The target was dihydrofolate reductase from Lachnospiraceae, the enzyme that reduces dihydrofolate to tetrahydrofolate.

Target sequence: MNLIALVDKKWGIANKGRELVDIPEDKKLFREETYGKVVIMGRKTLEALPNQSALVGRKNIVLTRNKDYEAKDVCLCHSVEDVLEKVKNVDSKDVYVIGGGQIYKEFLPYCDTAHITKVDYSYEADTYISDFDKLKDWRITGQSDEHTYFDICYEFVRYERKGKADEMPE

The binder was an antibody Fv that began as: VH: EVKLEESGGGLVQPGGSMKLSCVASGFDFDDYNINWVRQSPEKGLEWVAEISSDDDEEVTYYAESVKGRFTISSDKSKRSVYLQMNNLRAEDTGIYFCSLKEAVYIYWGQGTLVTVSS VL: QAVVTQESALTTSPGETVTLTCRSSTGAVTDAKSANWVQEKPDHLFTGLIGGTRIRFPGVPARFSGSLIGDKAALTITGAQTDDEAIYFCALRYSDIWVFGGGTKLTVL

Predicted starting complex, target first:
């Protein structure tokens, strides 16, 4: 599976249920990477989307504890195991984990690729993901030049799990 | 480092009550999945109860053998999960473990012994 | 109610490969049942080995691997060691509950 996220210098992803920053080129990359694919998100992430609506042109899987939850144009799941059943016949390269923080944590063990937009700033954040630069079983396999949006510097970085390419010693 | 420490076990008479505590550290106690599991020589390992919680919702599940008698709860400010056990029976005797499910991983505490005997 | 069945005992020798199995009474074990393997050593010391059917717990030696074999979950120990002598439990997820197997006592002679 793929993981896709925008992070600040401290690997923060959100504050009070809102994204840290809105960068148009990041939104464009997100759409290009996920369009026509399967996306996995938590209920809170769905509710934070524009009009609280499913992402157009993607198969939306939404994970919630609430078995009475209703949402239009999504596949509702109530456990990680339900999600794994729904994607069992989908190629792993076509599945993207898009948040929030708990969903990233739950699905990270199943991911082999991470698409990270790294913003060169530290925002106030209450939600974080793992620092991929410190994960011993992950390596950088792609890195963009520096980009700017007004006074915001950022780059796109791809990480891949070493167990995908090589076996890691214990 | 995830650490789980159970306490509150001991000797109790049939029909009595007891409250077990689990103090947790080494992870974010804002969003968690914590279970009670018990071990007895007669039944081996038996899952007892689960609490799954975030800042919005809390869901609890119970094994059929303990429904209506046991209550799992938490206190986030104390980083603690509790198991209130009422109407205890001899078959409730065992070592009670607190366990944390974090993604696919399950971490175990050291256990606390509960003996239900007259 | 769902029943999880394991071999009661297995014997192996140092350096050998041994496979423990975990069967569900409700049908084939799939990734949706999220097989978990736990090692018990003396004085009730429980250590997680494998979660999510095949994912090794951090710090667990590479000789331990999880898989699906036919309709069962499996724990394979490649190159068994004397310290691997223990009781091994499998747990399967059924919607809202966990069900444990009876455990397999592995003897390494």
């Amino acid at each position: 599976m793929n993981l896709i996220a925008l992070v600040d210098k401290k690997w923060g992803i959100a504050n009070k249920g809102r994204e840290l920053v809105d960068i148009p080129e990041d939104k464009k990359l997100f759409r290009e990477e996920t369009y026509g694919k399967v996306v996995i998100m938590g209920r809170k992430t769905l509710e934070a989307l524009p009009n609280q609506s499913a992402l157009v042109g993607r198969k939306n899987i939404v994970l919630t504890r609430n078995k009475d939850y209703e949402a239009k144009d999504v596949c509702l799941c109530h456990s990680v195991e339900d999600v794994l059943e729904k994607v069992k016949n989908v190629d792993s390269k076509d599945v993207y984990v898009i948040g929030g923080g708990q969903i990233y944590k739950e699905f990270l063990p199943y991911c082999d690729t991470a698409h990270i937009t790294k913003v060169d700033y530290s925002y106030e954040a209450d939600t974080y993901i793992s620092d991929f630069d410190k994960l011993k079983d992950w390596r950088i396999t792609g890195q963009s030049d520096e980009h700017t949006y007004f006074d915001i510097c950022y780059e796109f970085v791809r990480y891949e799990r070493k167990g995908k390419a090589d076996e890691m010693p214990e | 480092e995830v650490k789980l420490e159970e306490s509150g076990g001991g000797l109790v008479q049939p029909g009595g009550s007891m409250k077990l505590s689990c103090v947790a550290s080494g992870f974010d106690f804002d969003d968690y999945n914590i279970n009670w599991v018990r071990q007895s020589p007669e039944k081996g390992l038996e899952w007892v109860a689960e609490i799954s919680s975030d800042d919005d919702e809390e869901v609890t599940y119970y094994a059929e053998s303990v429904k209506g008698r046991f209550t799992i709860s938490s206190d986030k400010s104390k980083r603690s999960v509790y198991l209130q056990m009422n109407n205890l029976r001899a078959e409730d005797t065992g070592i009670y473990f607190c366990s944390l499910k974090e993604a696919v991983y399950i971490y175990w505490g050291q256990g606390t012994l509960v003996t239900v005997s007259s | 109610q769902a029943v999880v069945t394991q071999e009661s005992a297995l014997t192996t020798s140092p350096g050998e490969t041994v496979t423990l199995t975990c069967r569900s009474s409700t049908g084939a074990v799939t990734d949706a049942k999220s097989a978990n393997w736990v090692q018990e050593k003396p004085d009730h010391l429980f250590t997680g080995l494998i979660g999510g059917t095949r994912i090794r717990f951090p710090g667990v030696p590479a000789r331990f691997s999880g898989s699906l074999i036919g309709d069962k979950a499996a724990l394979t120990i490649t190159g068994a060691q004397t310290d691997d002598e223990a009781i091994y439990f499998c747990a399967l997820r059924y919607s809202d509950i966990w069900v444990f197997g009876g455990g397999t006592k592995l003897t390494v002679l």

The site ran from a basic patch (Arg43, Lys44, Arg65, Lys67) across an acidic helix bearing Glu81 to a helical stretch from Gln102 to Tyr110. Target residues carry no prefix, while H: and L: mark the binder's heavy and light chains, each numbered sequentially. All structures and effects described here were computed from predicted interfaces, not measured.

## Candidate 1: H:Y105W + L:A32R

The predicted interface for H:Y105W + L:A32R was far worse than that of the starting design, which remained the reference. H:Tyr105 had made no steady contact, while L:Ala32 had rested against Glu81. Arginine might have paired with that acid, but the variant could not be placed reliably, and either larger side chain could have been responsible.

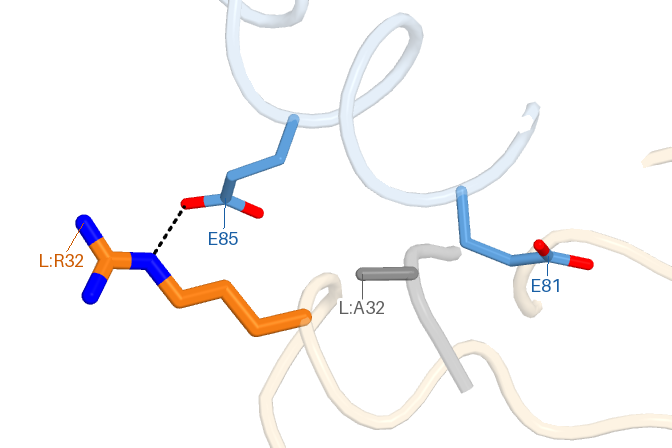
L:A32R near Glu81 and Glu85, with the old side chain gray, the new one orange and target residues blue. Dashes in these pictures mark polar contacts in a single prediction; the text counts only contacts that most of the models share.

## Candidate 2: H:E57D + L:A35P + L:I55H

The outcome of H:E57D + L:A35P + L:I55H was a predicted gain in binding, and this became the reference. In CDR-H2, H:Glu57 had only grazed the basic patch, whereas the shorter aspartate formed a salt bridge with Arg43. In CDR-L2, L:Ile55 had lain against Pro109 and Tyr110; histidine kept the Pro109 contact and hydrogen-bonded to its backbone. L:Pro35, like the alanine, made no steady contact. Either new polar interaction may have helped offset the loss of H:Asp54's salt bridge to Arg65.

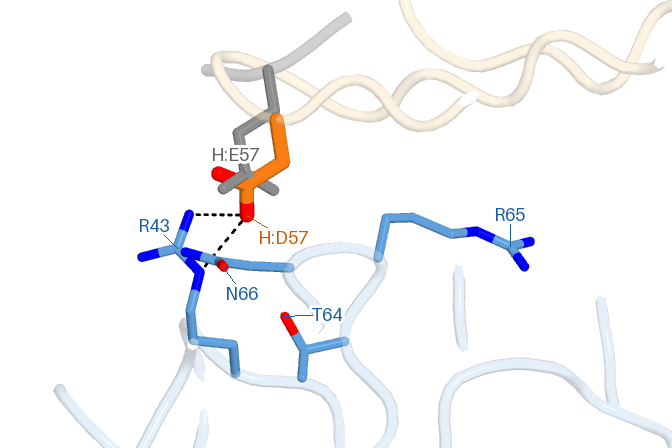
H:E57D beside Arg43, Thr64, Arg65 and Asn66.

## Candidate 3: H:D31E + L:D31P

With H:D31E + L:D31P, predicted affinity held steady, and neither mutation was kept. H:Glu31 leaned on Gln102 as the aspartate had, and L:Pro31 brushed Leu84 as lightly as its predecessor.

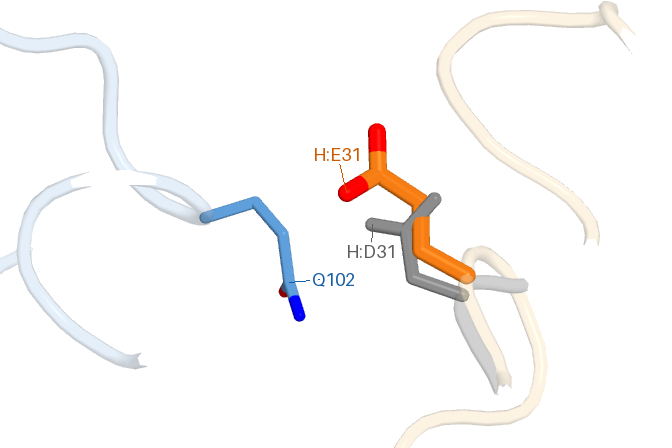
H:D31E beside Gln102.

## Candidate 4: H:D54Q + L:G52V

H:D54Q + L:G52V was predicted to make a far looser binder and was dropped. H:Asp54 had only skimmed Arg65, and L:Gly52 Tyr110. No dependable complex emerged, perhaps because a charge was lost near the basic patch or because valine lacked room where glycine had fitted.

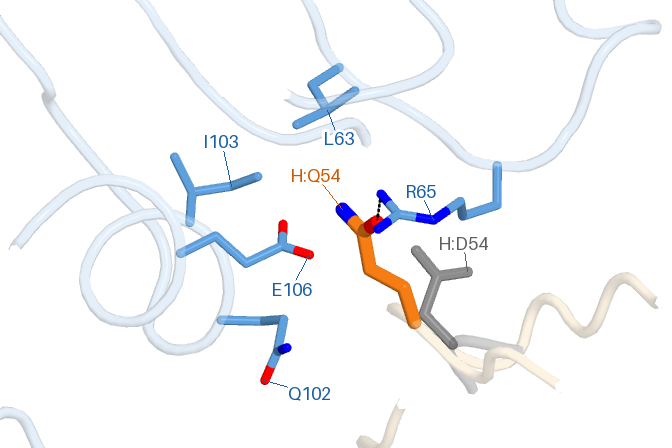
H:D54Q near Leu63, Arg65 and Gln102.

## Candidate 5: H:V104A

Once H:V104A was made, the modelled grip was far looser, so the reference stood. H:Val104 in CDR-H3 had nestled against Pro109 and Tyr110. Removing just two methyl groups left no reliable binding arrangement, suggesting that this hydrophobic contact anchored the antibody.

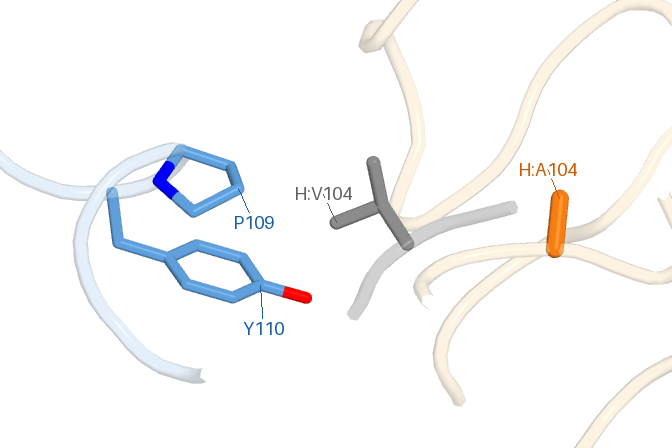
H:V104A laid onto the reference's pose, beside Pro109 and Tyr110.

## Candidate 6: H:D57Q + H:K101H

The computed interface for H:D57Q + H:K101H was far worse than the reference's, and both mutations were discarded. H:Asp57 had formed a salt bridge with Arg43, and H:Lys101 in CDR-H3 another with Glu81. With both replaced by largely neutral residues, the binder's position became uncertain. Lost charge pairing was a plausible cause, though the two effects could not be separated.

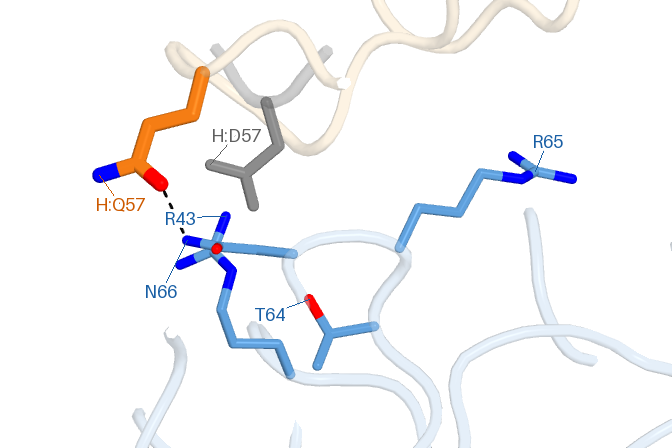
H:D57Q beside Arg43, Thr64, Arg65 and Asn66.

## Candidate 7: H:N33E

H:N33E brought a predicted gain in binding and was carried forward. H:Asn33 in CDR-H1 had no steady partner, and the glutamate sat near Glu81, a like charge that could not explain the gain. The benefit may have been indirect: H:Asp54 gained a hydrogen bond to the Arg65 backbone, H:Asp57 settled against Arg65, and H:Val59 against Lys67.

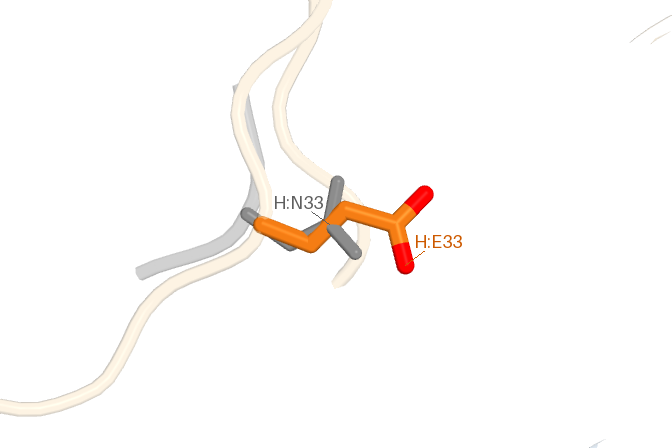
H:N33E, with no target residue close enough to be drawn.

## Candidate 8: H:A103M + H:V104A + L:D31I

With H:A103M + H:V104A + L:D31I, predicted affinity fell, leaving the reference unchanged. H:Met103 reached Lys105, which alanine had only grazed, but H:Ala104 scarcely met Pro109 and Tyr110. L:Ile31 stayed as marginal to Leu84 as the aspartate. The lost valine packing was the likeliest cost.

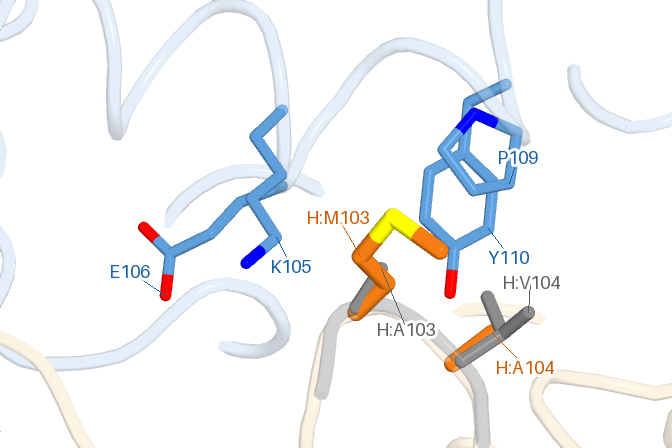
H:A103M + H:V104A beside Lys105, Glu106, Pro109 and Tyr110.

## Candidate 9: H:V104A

H:V104A alone, now on the reference containing H:Glu33, gave a far looser binder in the prediction and was rejected. Without valine against Pro109 and Tyr110, no trustworthy complex formed. The two accompanying mutations in candidate 8 had apparently cushioned this loss.

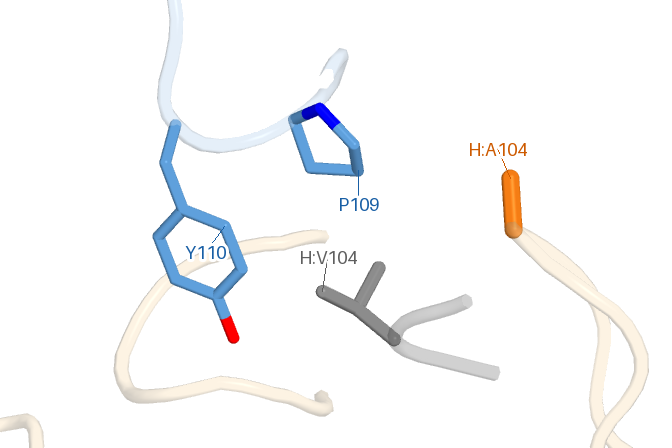
H:V104A superposed on the reference's pose, with Pro109 and Tyr110.

## Candidate 10: H:D57E + H:V104A

After H:D57E + H:V104A, the binder was expected to hold far more loosely, and the reference stayed. H:Asp57 had paired with Arg43, hydrogen-bonded to Thr64 and lain against Arg65 and Asn66. The variant could not be positioned with confidence, but trimming H:Val104 had done that alone, so little could be inferred about the glutamate.

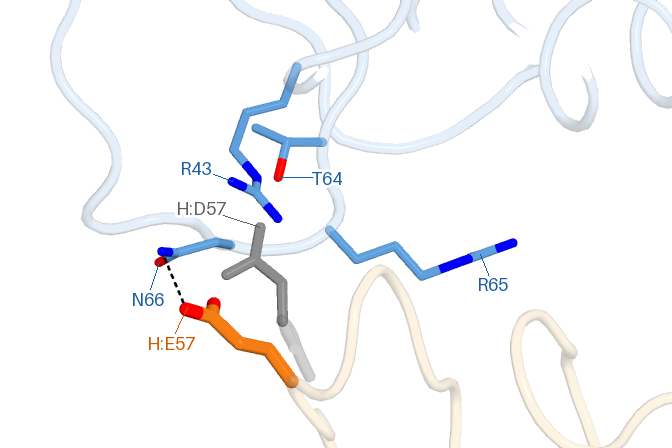
H:D57E beside Arg43, Thr64, Arg65 and Asn66.

## Candidate 11: H:D54Y + H:V104Y

The modelled interface for H:D54Y + H:V104Y was far poorer than the reference's, and the pair was set aside. Tyrosines replaced the aspartate bonded to the Arg65 backbone and the valine seated on Pro109 and Tyr110. Either ring may have been too bulky, though there was no reliable structure to show it.

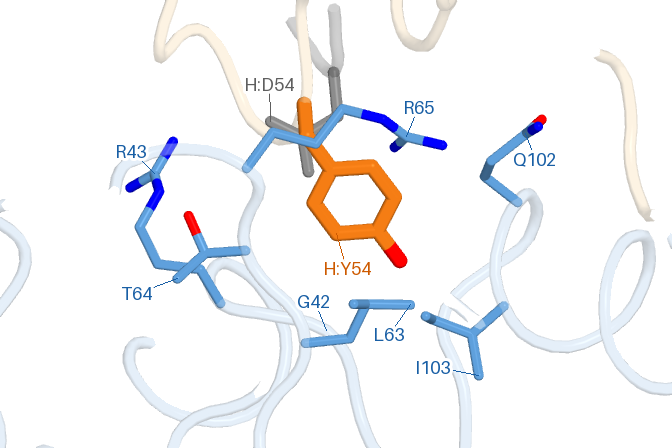
H:D54Y near Arg43, Leu63, Arg65 and Gln102.

## Candidate 12: H:D28S + H:D31Y

The result of H:D28S + H:D31Y, both in CDR-H1, was a computed gain in binding, making this the reference. H:Asp31 had simply rested on Gln102; tyrosine kept that contact, extended to Glu106 and hydrogen-bonded to Arg65. Its broad ring and polar tip seemed suited to spanning the helix and the loop. The H:Ala103 backbone also gained a hydrogen bond to Glu106, while H:Asp54 lost its bond to Arg65. Neither H:Asp28 nor H:Ser28 made steady contact, so tyrosine was the likelier contributor, although this pair did not isolate it.

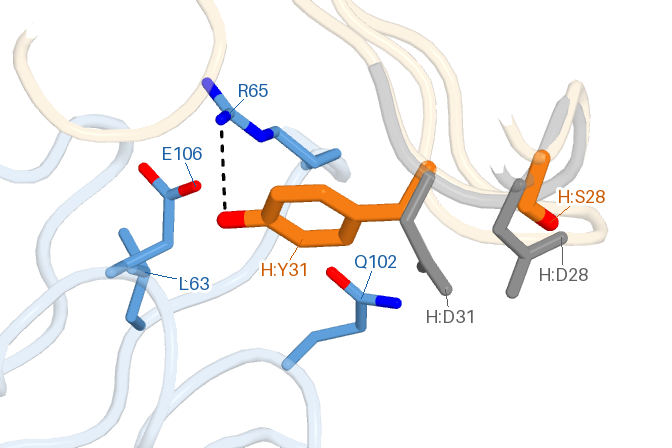
H:D28S + H:D31Y with Leu63, Arg65, Gln102 and Glu106.

## Candidate 13: H:Y31E

H:Y31E lowered the predicted affinity, so tyrosine was retained. Glutamate kept only the Gln102 contact, giving up the Arg65 hydrogen bond and the Glu106 packing, and H:Ala103 lost its bond to Glu106. This single change supported the idea that the tyrosine offered more than an acid here, despite the nearby arginine.

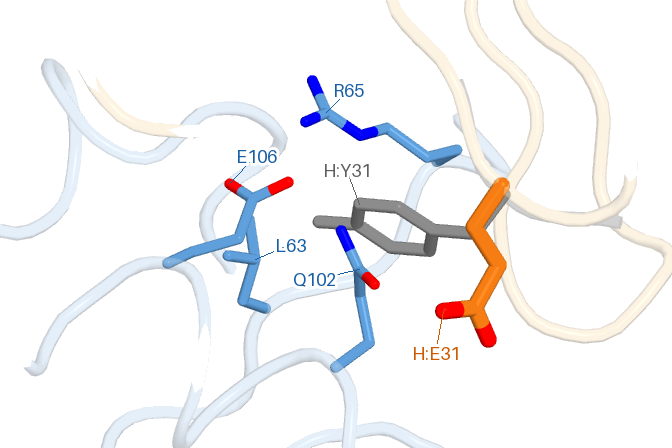
H:Y31E beside Leu63, Arg65, Gln102 and Glu106.

## Candidate 14: H:D55G + H:A103M + L:D31I

H:D55G + H:A103M + L:D31I made a looser binder in the model and was not adopted. Glycine removed H:Asp55's packing and salt bridge with Lys44, although H:Asp56 took up the charge pairing. H:Met103 lay against Lys105 and Pro109 but lacked alanine's backbone bond to Glu106, and L:Ile31 remained peripheral. Arg65 regained its bond to H:Asp54 but lost those to H:Tyr31 and the backbones of H:Glu58 and H:Val59. These scattered losses apparently outweighed the gains.

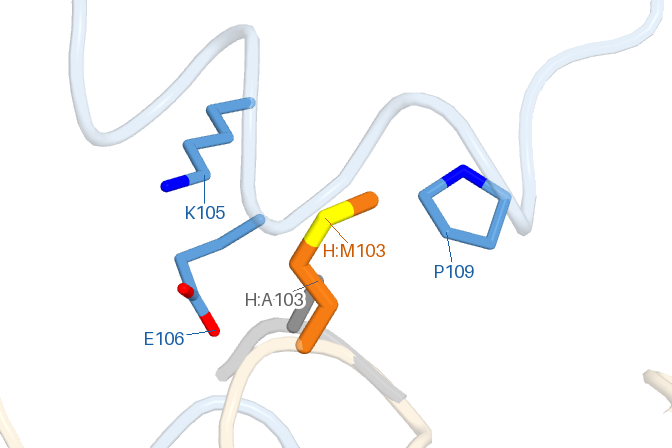
H:A103M beside Lys105, Glu106 and Pro109.

## Candidate 15: H:S52A + H:I106L + L:S34G

Once H:S52A + H:I106L + L:S34G was introduced, the predicted grip loosened, and the reference was kept. H:Ala52 still touched Arg65 but lacked serine's hydrogen bond, while L:Gly34 lost the hydrogen bond and most of the contact with Glu81. H:Leu106, like the isoleucine, had no steady partner. Losing one or both hydroxyls probably cost more than a new salt bridge from H:Glu33 to Arg65 returned.

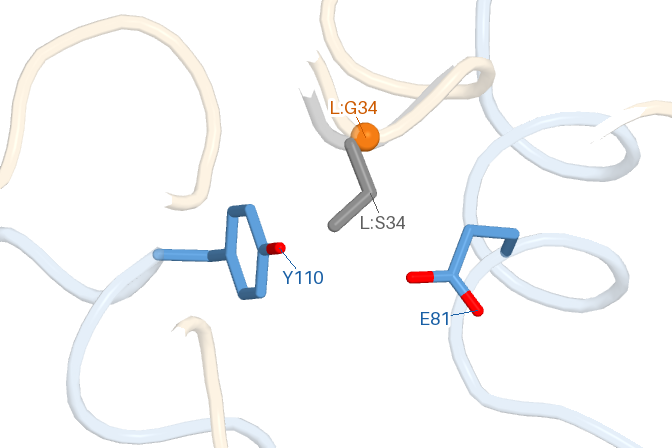
L:S34G beside Glu81 and Tyr110.

## Candidate 16: H:Y31E + H:S52A

The predicted interface for H:Y31E + H:S52A was worse than the reference's, and neither mutation was retained. H:Glu31 still met Gln102 and H:Ala52 still met Arg65, but both positions lost their hydrogen bonds to Arg65. The backbone bonds from H:Glu58 and H:Val59 to Arg65, and from H:Ala103 to Glu106, also disappeared. H:Glu33 again paired with Arg65, seemingly without making up the difference.

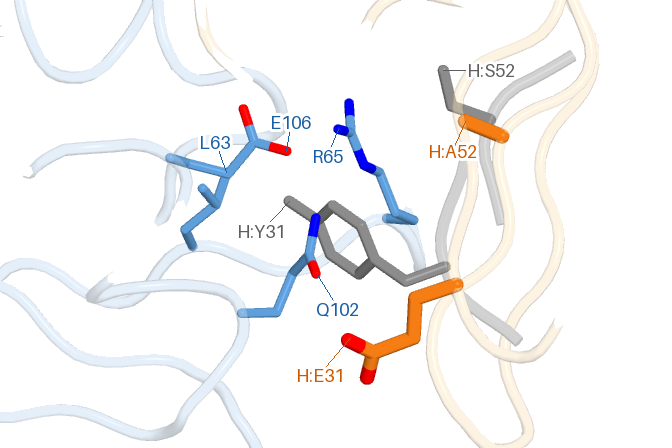
H:Y31E + H:S52A beside Leu63, Arg65, Gln102 and Glu106.

## The best design and what the target favored

Candidate 12 was the best overall, with a confidently modelled interface predicted to be far better than the starting one. It carried H:D28S + H:D31Y + H:N33E + H:E57D + L:A35P + L:I55H.

Final sequence: VH: EVKLEESGGGLVQPGGSMKLSCVASGFSFDYYEINWVRQSPEKGLEWVAEISSDDDDEVTYYAESVKGRFTISSDKSKRSVYLQMNNLRAEDTGIYFCSLKEAVYIYWGQGTLVTVSS VL: QAVVTQESALTTSPGETVTLTCRSSTGAVTDAKSPNWVQEKPDHLFTGLIGGTRHRFPGVPARFSGSLIGDKAALTITGAQTDDEAIYFCALRYSDIWVFGGGTKLTVL

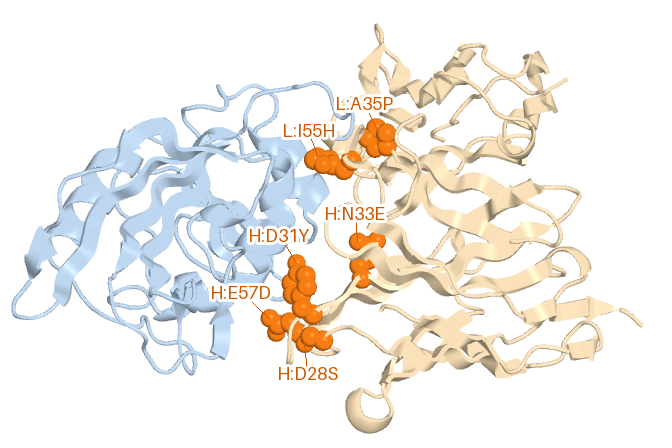
The final complex, with the target pale blue, the binder pale orange and side chains changed from the start as orange spheres.

The predictions most clearly favored a medium-sized hydrophobic residue, H:Val104, against Pro109 and Tyr110. Single mutations also supported H:Tyr31, spanning Arg65, Gln102 and Glu106, and H:Glu33, whose own contacts did not explain its benefit.

The remaining preferences rested on combined mutations. The basic patch appeared to suit short acids, H:Asp57 at Arg43 and H:Asp55 at Lys44, with Arg65 held by the H:Ser52 hydroxyl and the CDR-H2 backbone. Glu81 was matched by the positive H:Lys101 and the polar L:Ser34, while L:His55 offered Pro109 both packing and a hydrogen bond.

The predictions argued against shrinking H:Val104 or exchanging H:Tyr31 for an acid. More tentatively, they disfavored neutralizing the salt bridges, removing the serine hydroxyls, and putting bulky residues in place of small ones at the interface.